Edits to a minibinder against an Alr4036 family FMN-binding protein

The target was a pyridoxamine 5'-phosphate oxidase Alr4036 family FMN-binding domain-containing protein from Gammaproteobacteria.

Target sequence: MSAADFYDDLDAAFAHAWQQLARAVADRRHGFRVIQLATTAADGTPRVRSVVLRAVTAGQLQFHTDSRSAKLTEIAAQPRVALHAYDARDKLQLRLLGSASRHDQDDRRAAAWAATQEMSRVCYRIQPAPGTPIANPHAVTHAMPQADPDPGYRNFTVVSVTVDRLEWLYLAAAGHRRARWQRCAGGDDWSGHWLAP

Starting binder sequence: DDDFFDDDEEEIEEMYQYLLEAAGDDEEGREIAEKVKKIFRKALENNDGDDIDLYRLFSFFYYYIKNGNYEQASELLDYLFQKIFQ

Predicted structure:
Amino acid sequence: MSAADFYDDLDAAFAHAWQQLARAVADRRHGFRVIQLATTAADGTPRVRSVVLRAVTAGQLQFHTDSRSAKLTEIAAQPRVALHAYDARDKLQLRLLGSASRHDQDDRRAAAWAATQEMSRVCYRIQPAPGTPIANPHAVTHAMPQADPDPGYRNFTVVSVTVDRLEWLYLAAAGHRRARWQRCAGGDDWSGHWLAP
Amino acid sequence: DDDFFDDDEEEIEEMYQYLLEAAGDDEEGREIAEKVKKIFRKALENNDGDDIDLYRLFSFFYYYIKNGNYEQASELLDYLFQKIFQ
């Protein structure tokens, strides 16, 4: 979809936002491949970190994360999350709101692990757990296969975010465009509006 | 922007030079650095792994070499060679 299609068409702009998210799943160089996920800590403090976009399906974004990570405790206590993504090539910023869910006990985790590349799987074998204080920066190791031929899997989990609000900002010399869509209560329909950029 | 292989090769060479610096004159460390370069090149050619994961693995090899933890570096390399070149 080109700028001529979405620049003055609200429905086309909505489709463009989702199309760019879907492209980022296959293109590791796309600016939306690495998304900033904001969560709320127990004391109400905002927390944010980068996550890698692994799938986009029916208004839901999927990420993989280490099951030992603090973000999972935060999501369990407060599932409302925000996402921010920017792609300089497409001159596009997205801001998303939604509800996060953890998937430990179903086929989604197993399927995601089966599709995960070996270089990525090794990262789930890191010791100690992510965020653990260490005496120096090289005080980390990785678990090797022994009795467990696939030791990273125990530390692997899937998080999905069901998006209910999407804001889109397109940067252009001819004039920026900004729009917002919100999922309608009780359904899969979306309501959208142009915004002052 | 569209020159995927040139950007990847430049990044691999830069990473390799950091590993050689970590190894110094130690021949075993330098041999490990060469194997890491080979693994990362193959992974990128196969579209294996995201930049975040590759940088995380790079830091493991960098510090294993810098600290002389060659057994752990070699065990990880052997595992990756088996999985990626099979």

All structures and binding outcomes described here were computational predictions, and none was measured.

In the first round, introducing D8E+N47D had no appreciable effect on predicted binding. In the binder's first helix, Glu8 kept the salt bridges that Asp8 had made with the target's Arg28 and Arg29, and lay more closely along Arg29. In a binder loop, Asp47 formed a salt bridge with Arg28, which Asn47 had only grazed. The added charge pairing brought no net benefit, perhaps because water competes for such partners, and the starting design was retained.

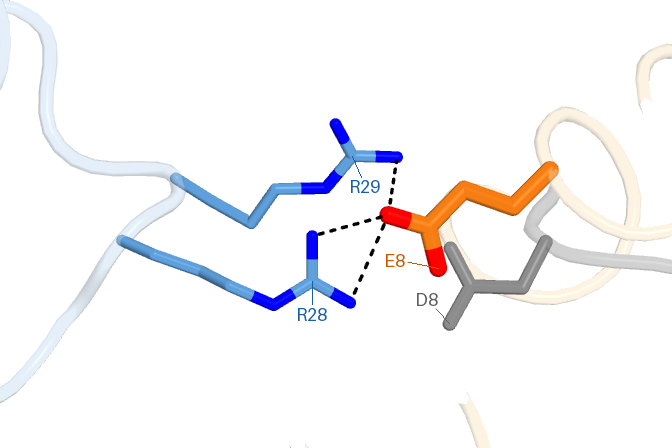
The D8E edit beside the target's Arg28 and Arg29, with the old side chain in gray, the new one in orange and target residues in blue. In every panel, a dashed line is a polar contact in that particular model; only those that persist from model to model count as bonds in the text.

Against the starting design, the D48L variant roughly tied on predicted affinity. The binder's loop residue Asp48 had rested against the target's Gln117, whereas leucine only brushed Gln117 and Met119. The hydrophobic side chain apparently found little to bury itself against, and the edit was not kept.

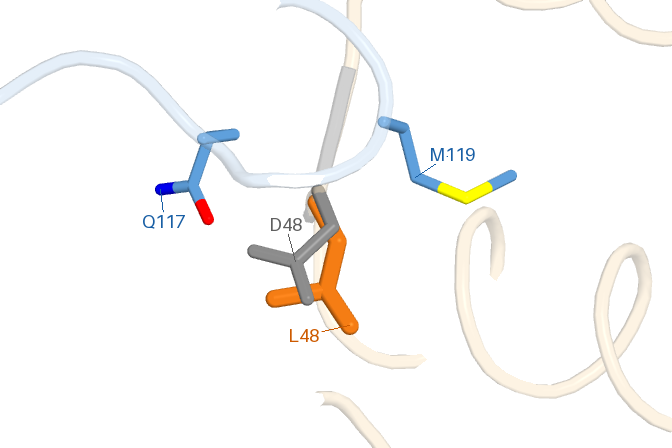
The D48L edit with the target's Gln117 and Met119.

Edited by L57V, the binder was predicted to bind much more strongly. In its third helix, valine preserved leucine's contacts with Met119 and Val122, a hydrophobic patch on a target helix. Elsewhere, binder Phe60 reached Val122, and binder Tyr64 and Gln72 gained hydrogen bonds to the target's Thr141, although binder Glu75 lost contact with the target's Met144. The shorter side chain may have let the helix settle more closely while still covering the patch. This variant became the best design so far and the basis for the next edits.

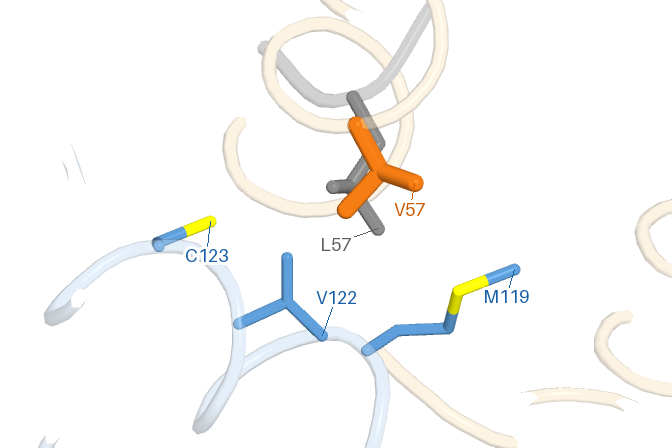
The L57V edit with the target's Met119, Val122 and Cys123.

Introducing Q72E greatly impaired predicted binding. Gln72, in the binder's fourth helix, had hydrogen-bonded to Thr141 in a target loop, but glutamate made only a glancing contact with the neighbouring His142. Binder Asn67 also lost its hydrogen bond to the target's His138. Replacing an amide with a carboxylate removes a hydrogen-bond donor and adds a charge, either of which may have suited this loop poorly. The edit was discarded.

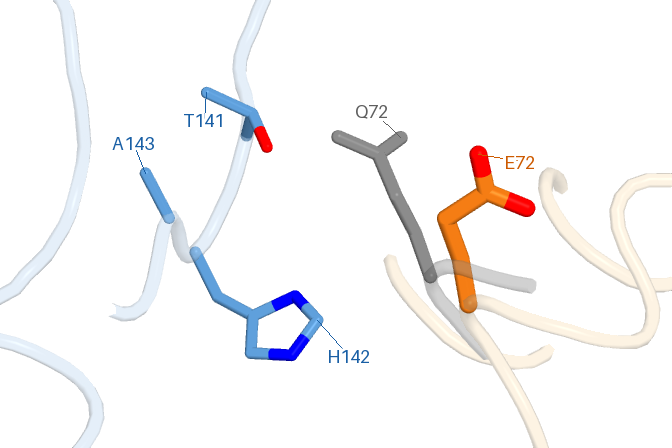
The Q72E edit with the target's Thr141, His142 and Ala143.

The D50E variant lost heavily to the best design so far on predicted affinity. Like the aspartate in this binder loop, glutamate formed salt bridges with the target's Arg33 and Arg54, and it also pressed against Val52 and Arg54 on a target strand. However, binder Tyr64, Asn67 and Gln72 lost hydrogen bonds to the target's Thr141 and His138. Accommodating the extra methylene may have shifted the binder at the expense of these other contacts. Asp50 was retained.

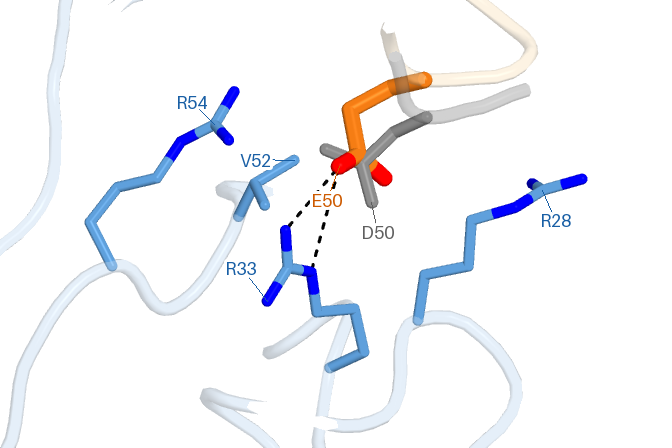
The D50E edit with the target's Arg28, Arg33, Val52 and Arg54.

With N67Y+Q72E, the binder was expected to bind less strongly. At the end of its third helix, Tyr67 still lay against the target's His138 but lacked the hydrogen bond made by asparagine, and Glu72 again failed to bond to the target's Thr141. Since Q72E had been unfavorable alone, the decline could not be assigned to the tyrosine. Neither edit was kept.

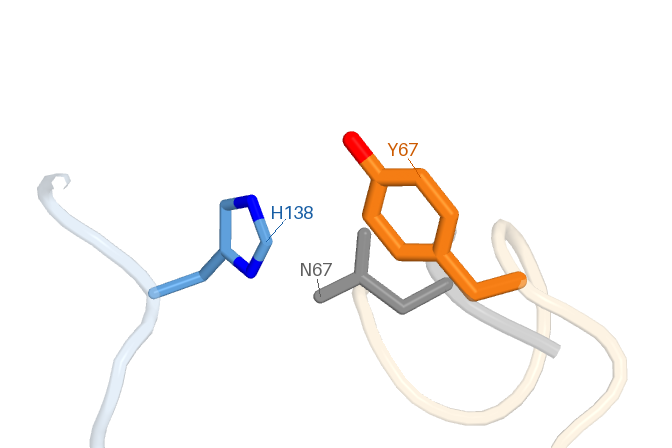
The N67Y edit with the target's His138.

When introduced into the best design so far, D50Q sharply impaired predicted binding. Glutamine touched the target's Arg54 but, being neutral, could not replace the salt bridges to Arg33 and Arg54. Binder Asp48 and Asn67 also lost interactions with the target's Gln117 and His138, respectively. Together with D50E, this suggested that the site needed both a negative charge and a short side chain, and aspartate stayed.

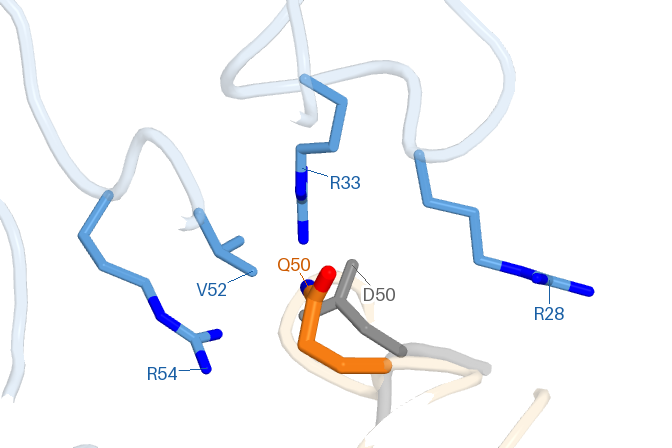
The D50Q edit with the target's Arg28, Arg33, Val52 and Arg54.

The V57A+Y63M variant fell far behind on predicted affinity and was rejected. Binder Ala57 still reached the target's Met119 but no longer Val122. In the same helix, Met63 kept tyrosine's contact with the target's His138 and added Val140, while binder Phe60 lost touch with Val140 and Thr141. Alanine may have been too small to cover the hydrophobic patch, although the two edits were not tested separately.

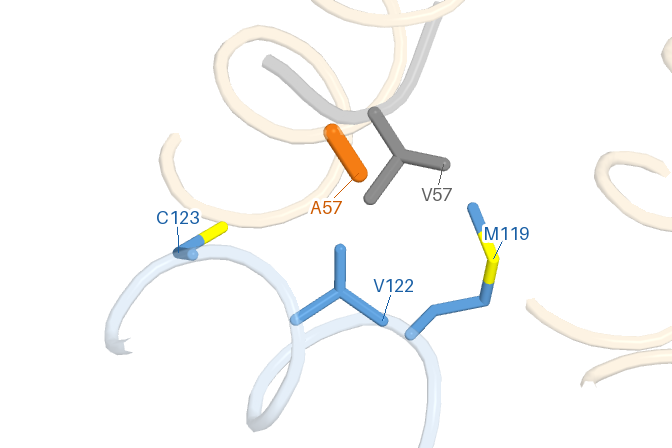
The V57A edit with the target's Met119, Val122 and Cys123.

Edited by Y64D, the binder was predicted to bind less strongly. Tyr64, in its third helix, had lain against the target's His142 and hydrogen-bonded to that residue's side chain and backbone, as well as to Thr141. Aspartate kept only hydrogen bonding to His142, and binder Gln72 also let go of Thr141. A short acid probably could not supply the surface and reach of the phenolic ring, so tyrosine was kept.

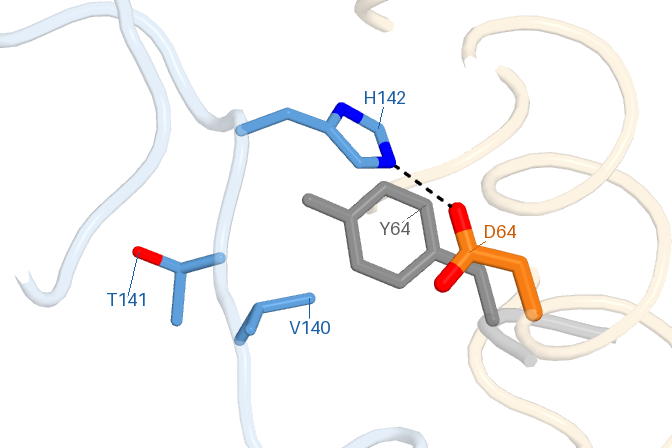
The Y64D edit with the target's Val140, Thr141 and His142.

Introducing N47T+N67S impaired predicted binding. In the best design so far, binder Asn47 hydrogen-bonded to the target's Arg28, and binder Asn67 to His138. Neither threonine nor serine held a lasting contact with the target, despite their hydroxyl groups. Both may have been too short to stand in for the amides, but their separate costs were unknown. The pair was dropped.

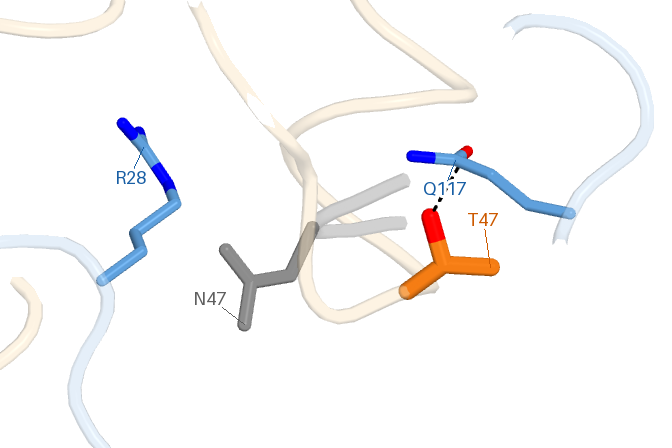
The N47T edit with the target's Arg28 and Gln117.

Against the best design so far, the L80I variant lost by a wide margin on predicted affinity. In the binder's fourth helix, isoleucine kept leucine's contact with the target's Met119 and added Val122, so the contacts did not explain the decline. Branching close to the backbone may have fitted this helical position poorly. Leu80 remained.

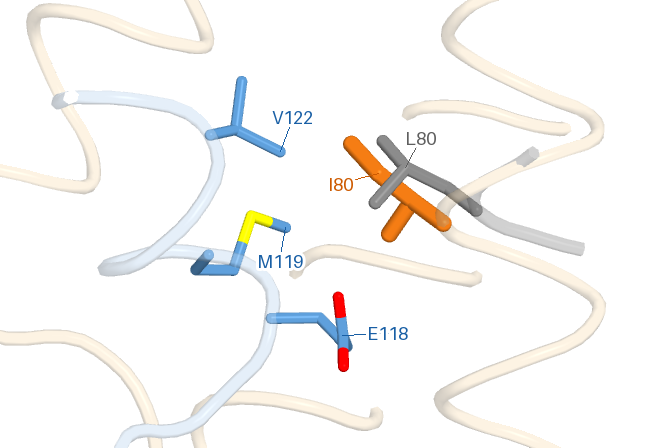
The L80I edit with the target's Glu118, Met119 and Val122.

With D50E+L76I, the binder was expected to bind less strongly. Its Glu50 again paired with the target's Arg33 and Arg54, and Ile76, in the fourth helix, touched the target's Val122 and His142 as leucine had. Binder Phe60 and Tyr64 lost interactions with the target loop carrying Val140 and Thr141. The result was consistent with the earlier cost of D50E and did not establish that isoleucine was harmful. Both edits were set aside.

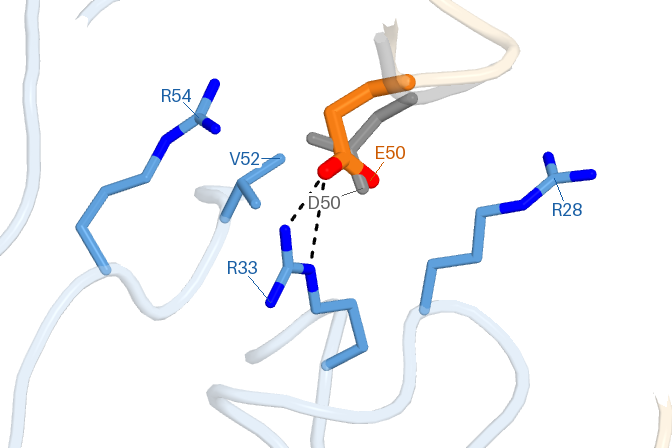
The D50E edit, here paired with L76I, with the target's Arg28, Arg33, Val52 and Arg54.

Introducing D50F+V57I also impaired predicted binding. Binder Phe50 gave up the salt bridges and merely skimmed the target's Arg28. Binder Ile57 extended its contacts from the target's Met119 and Val122 to Cys123, but the Phe60 and Tyr64 interactions gained with L57V disappeared. Loss of the charge and renewed bulk at position 57 were both plausible causes, and neither edit was carried forward.

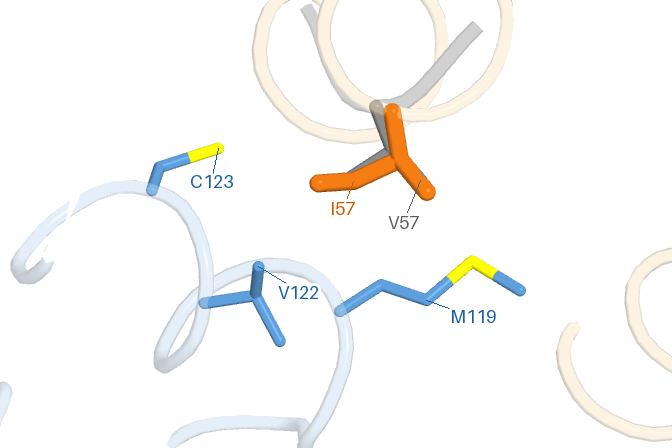
The V57I edit with the target's Met119, Val122 and Cys123.

The F5H+Y79M variant lost badly on predicted affinity and was discarded. Near the binder's N terminus, Phe5 had made no persistent target contact, and histidine only grazed the target's Arg29. In the fourth helix, Tyr79 had hydrogen-bonded to the target's Glu118 and leaned on Val122, whereas methionine made only faint contact with Val122 and Arg125. Loss of the ring and hydroxyl was the likelier explanation, though it was not isolated.

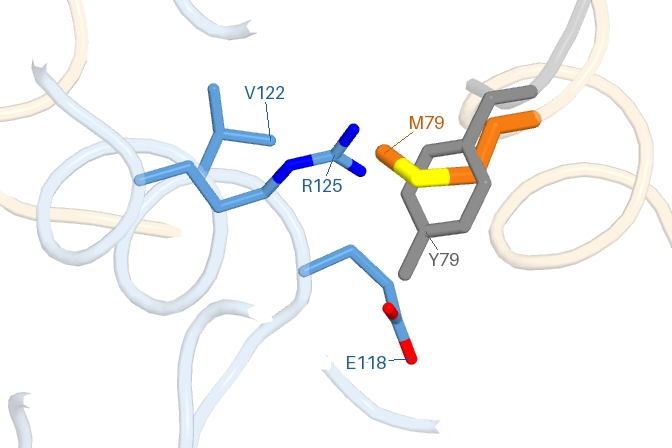
The Y79M edit with the target's Glu118, Val122 and Arg125.

Edited by A43P, the binder was predicted to bind far less strongly. Ala43, in its second helix, had sat against the target's Met119, which proline scarcely reached. Binder Tyr64 and Gln72 also lost their hydrogen bonds to the target's Thr141. Proline lacks a backbone hydrogen-bond donor and may have distorted the helix, with effects beyond its own position. Alanine was retained.

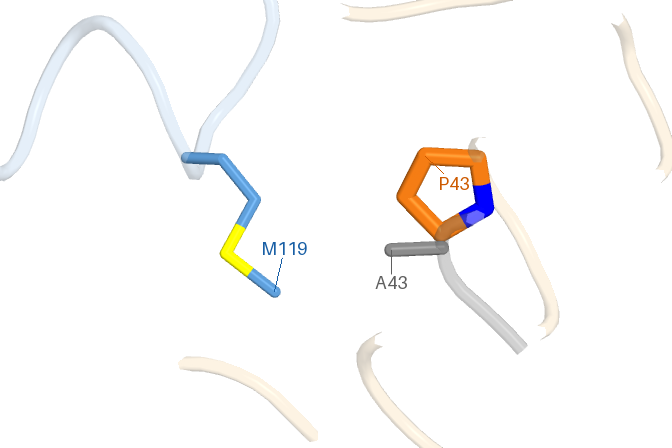
The A43P edit with the target's Met119.

When introduced together, L54M+L76Y impaired predicted binding. In the binder's third helix, Met54 lost leucine's contact with the target's Met119. Binder Tyr76 stayed against the target's His142 but exchanged Val122 for Met144. Although binder Asp48 and Asp53 gained contacts with Met119, both edited side chains had left the hydrophobic patch, which may have explained the decline. The leucines were kept.

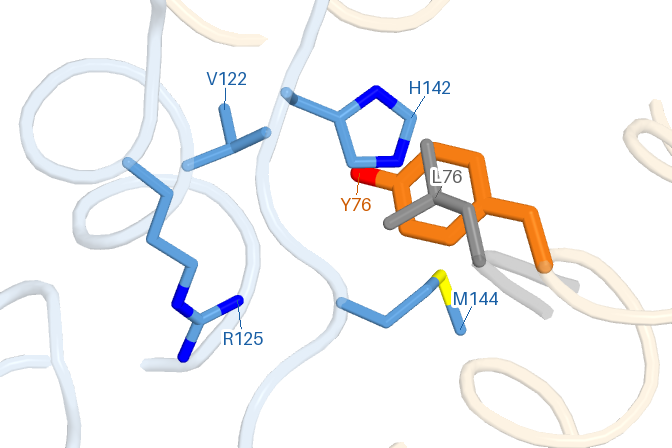
The L76Y edit with the target's Val122, Arg125, His142 and Met144.

Against the best design so far, the I52T+F60V variant won on predicted affinity. Both edits lay in the binder's third helix. Ile52 had only brushed the target's Val52, and threonine made no stable contact. Binder Val60 retained the target's Ile126, Val140 and Thr141 while giving up phenylalanine's contacts with Val122 and His142. Binder Asn47 came to rest against the target's Arg28, and binder Asp48 gained hydrogen bonds to the backbone of Glu118 and Met119. The variant improved even though binder Tyr64, Asn67 and Gln72 lost hydrogen bonds to Thr141 and His138, so those bonds were not indispensable. Reduced bulk may have allowed a better seating, but neither edit could be credited alone. Both were kept.

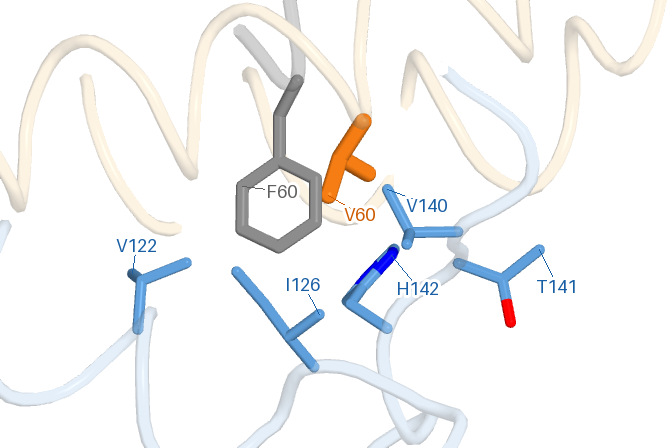
The F60V edit with the target's Val122, Ile126, Val140, Thr141 and His142.

The best design overall thus carried I52T+L57V+F60V. It was predicted to bind far more strongly than the starting design, with a confidently modelled interface.

Final binder sequence: DDDFFDDDEEEIEEMYQYLLEAAGDDEEGREIAEKVKKIFRKALENNDGDDTDLYRVFSVFYYYIKNGNYEQASELLDYLFQKIFQ

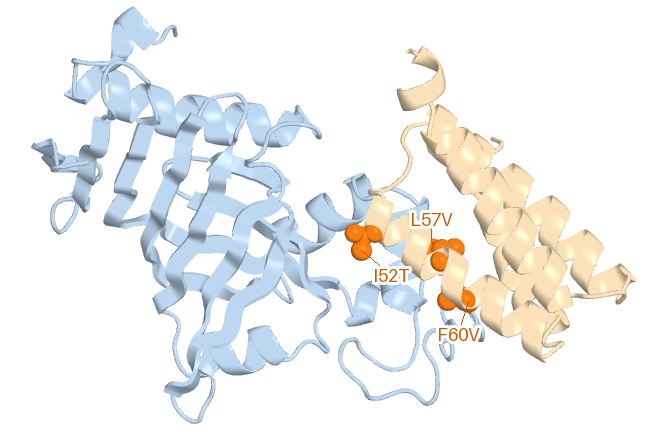
The final complex, with the target in pale blue, the binder in pale orange and the side chains that differ from the start as orange spheres.

The predictions favored a closely fitted hydrophobic surface around the target's Met119 and Val122, supplied by binder Phe40, Ala43, Leu54, Val57, Leu76, Leu80 and Ile84. Shape appeared to matter more than added contact, since valine was preferred to leucine at position 57 and leucine to isoleucine at position 80. Valine at position 60, tested only alongside Thr52, suited the surface formed by the target's Ile126, Val140 and Thr141.

Around this core, the predictions favored a short acid at binder position 50 for the target's Arg33 and Arg54, and tyrosine at position 64 for His142. Less directly, they supported tyrosine at position 79 for the target's Glu118 and asparagine at position 47 for Arg28. They argued against lengthening or neutralizing binder Asp50, placing acids at positions 64 or 72 beside the target's Thr141 and His142, and putting proline into the second helix at position 43.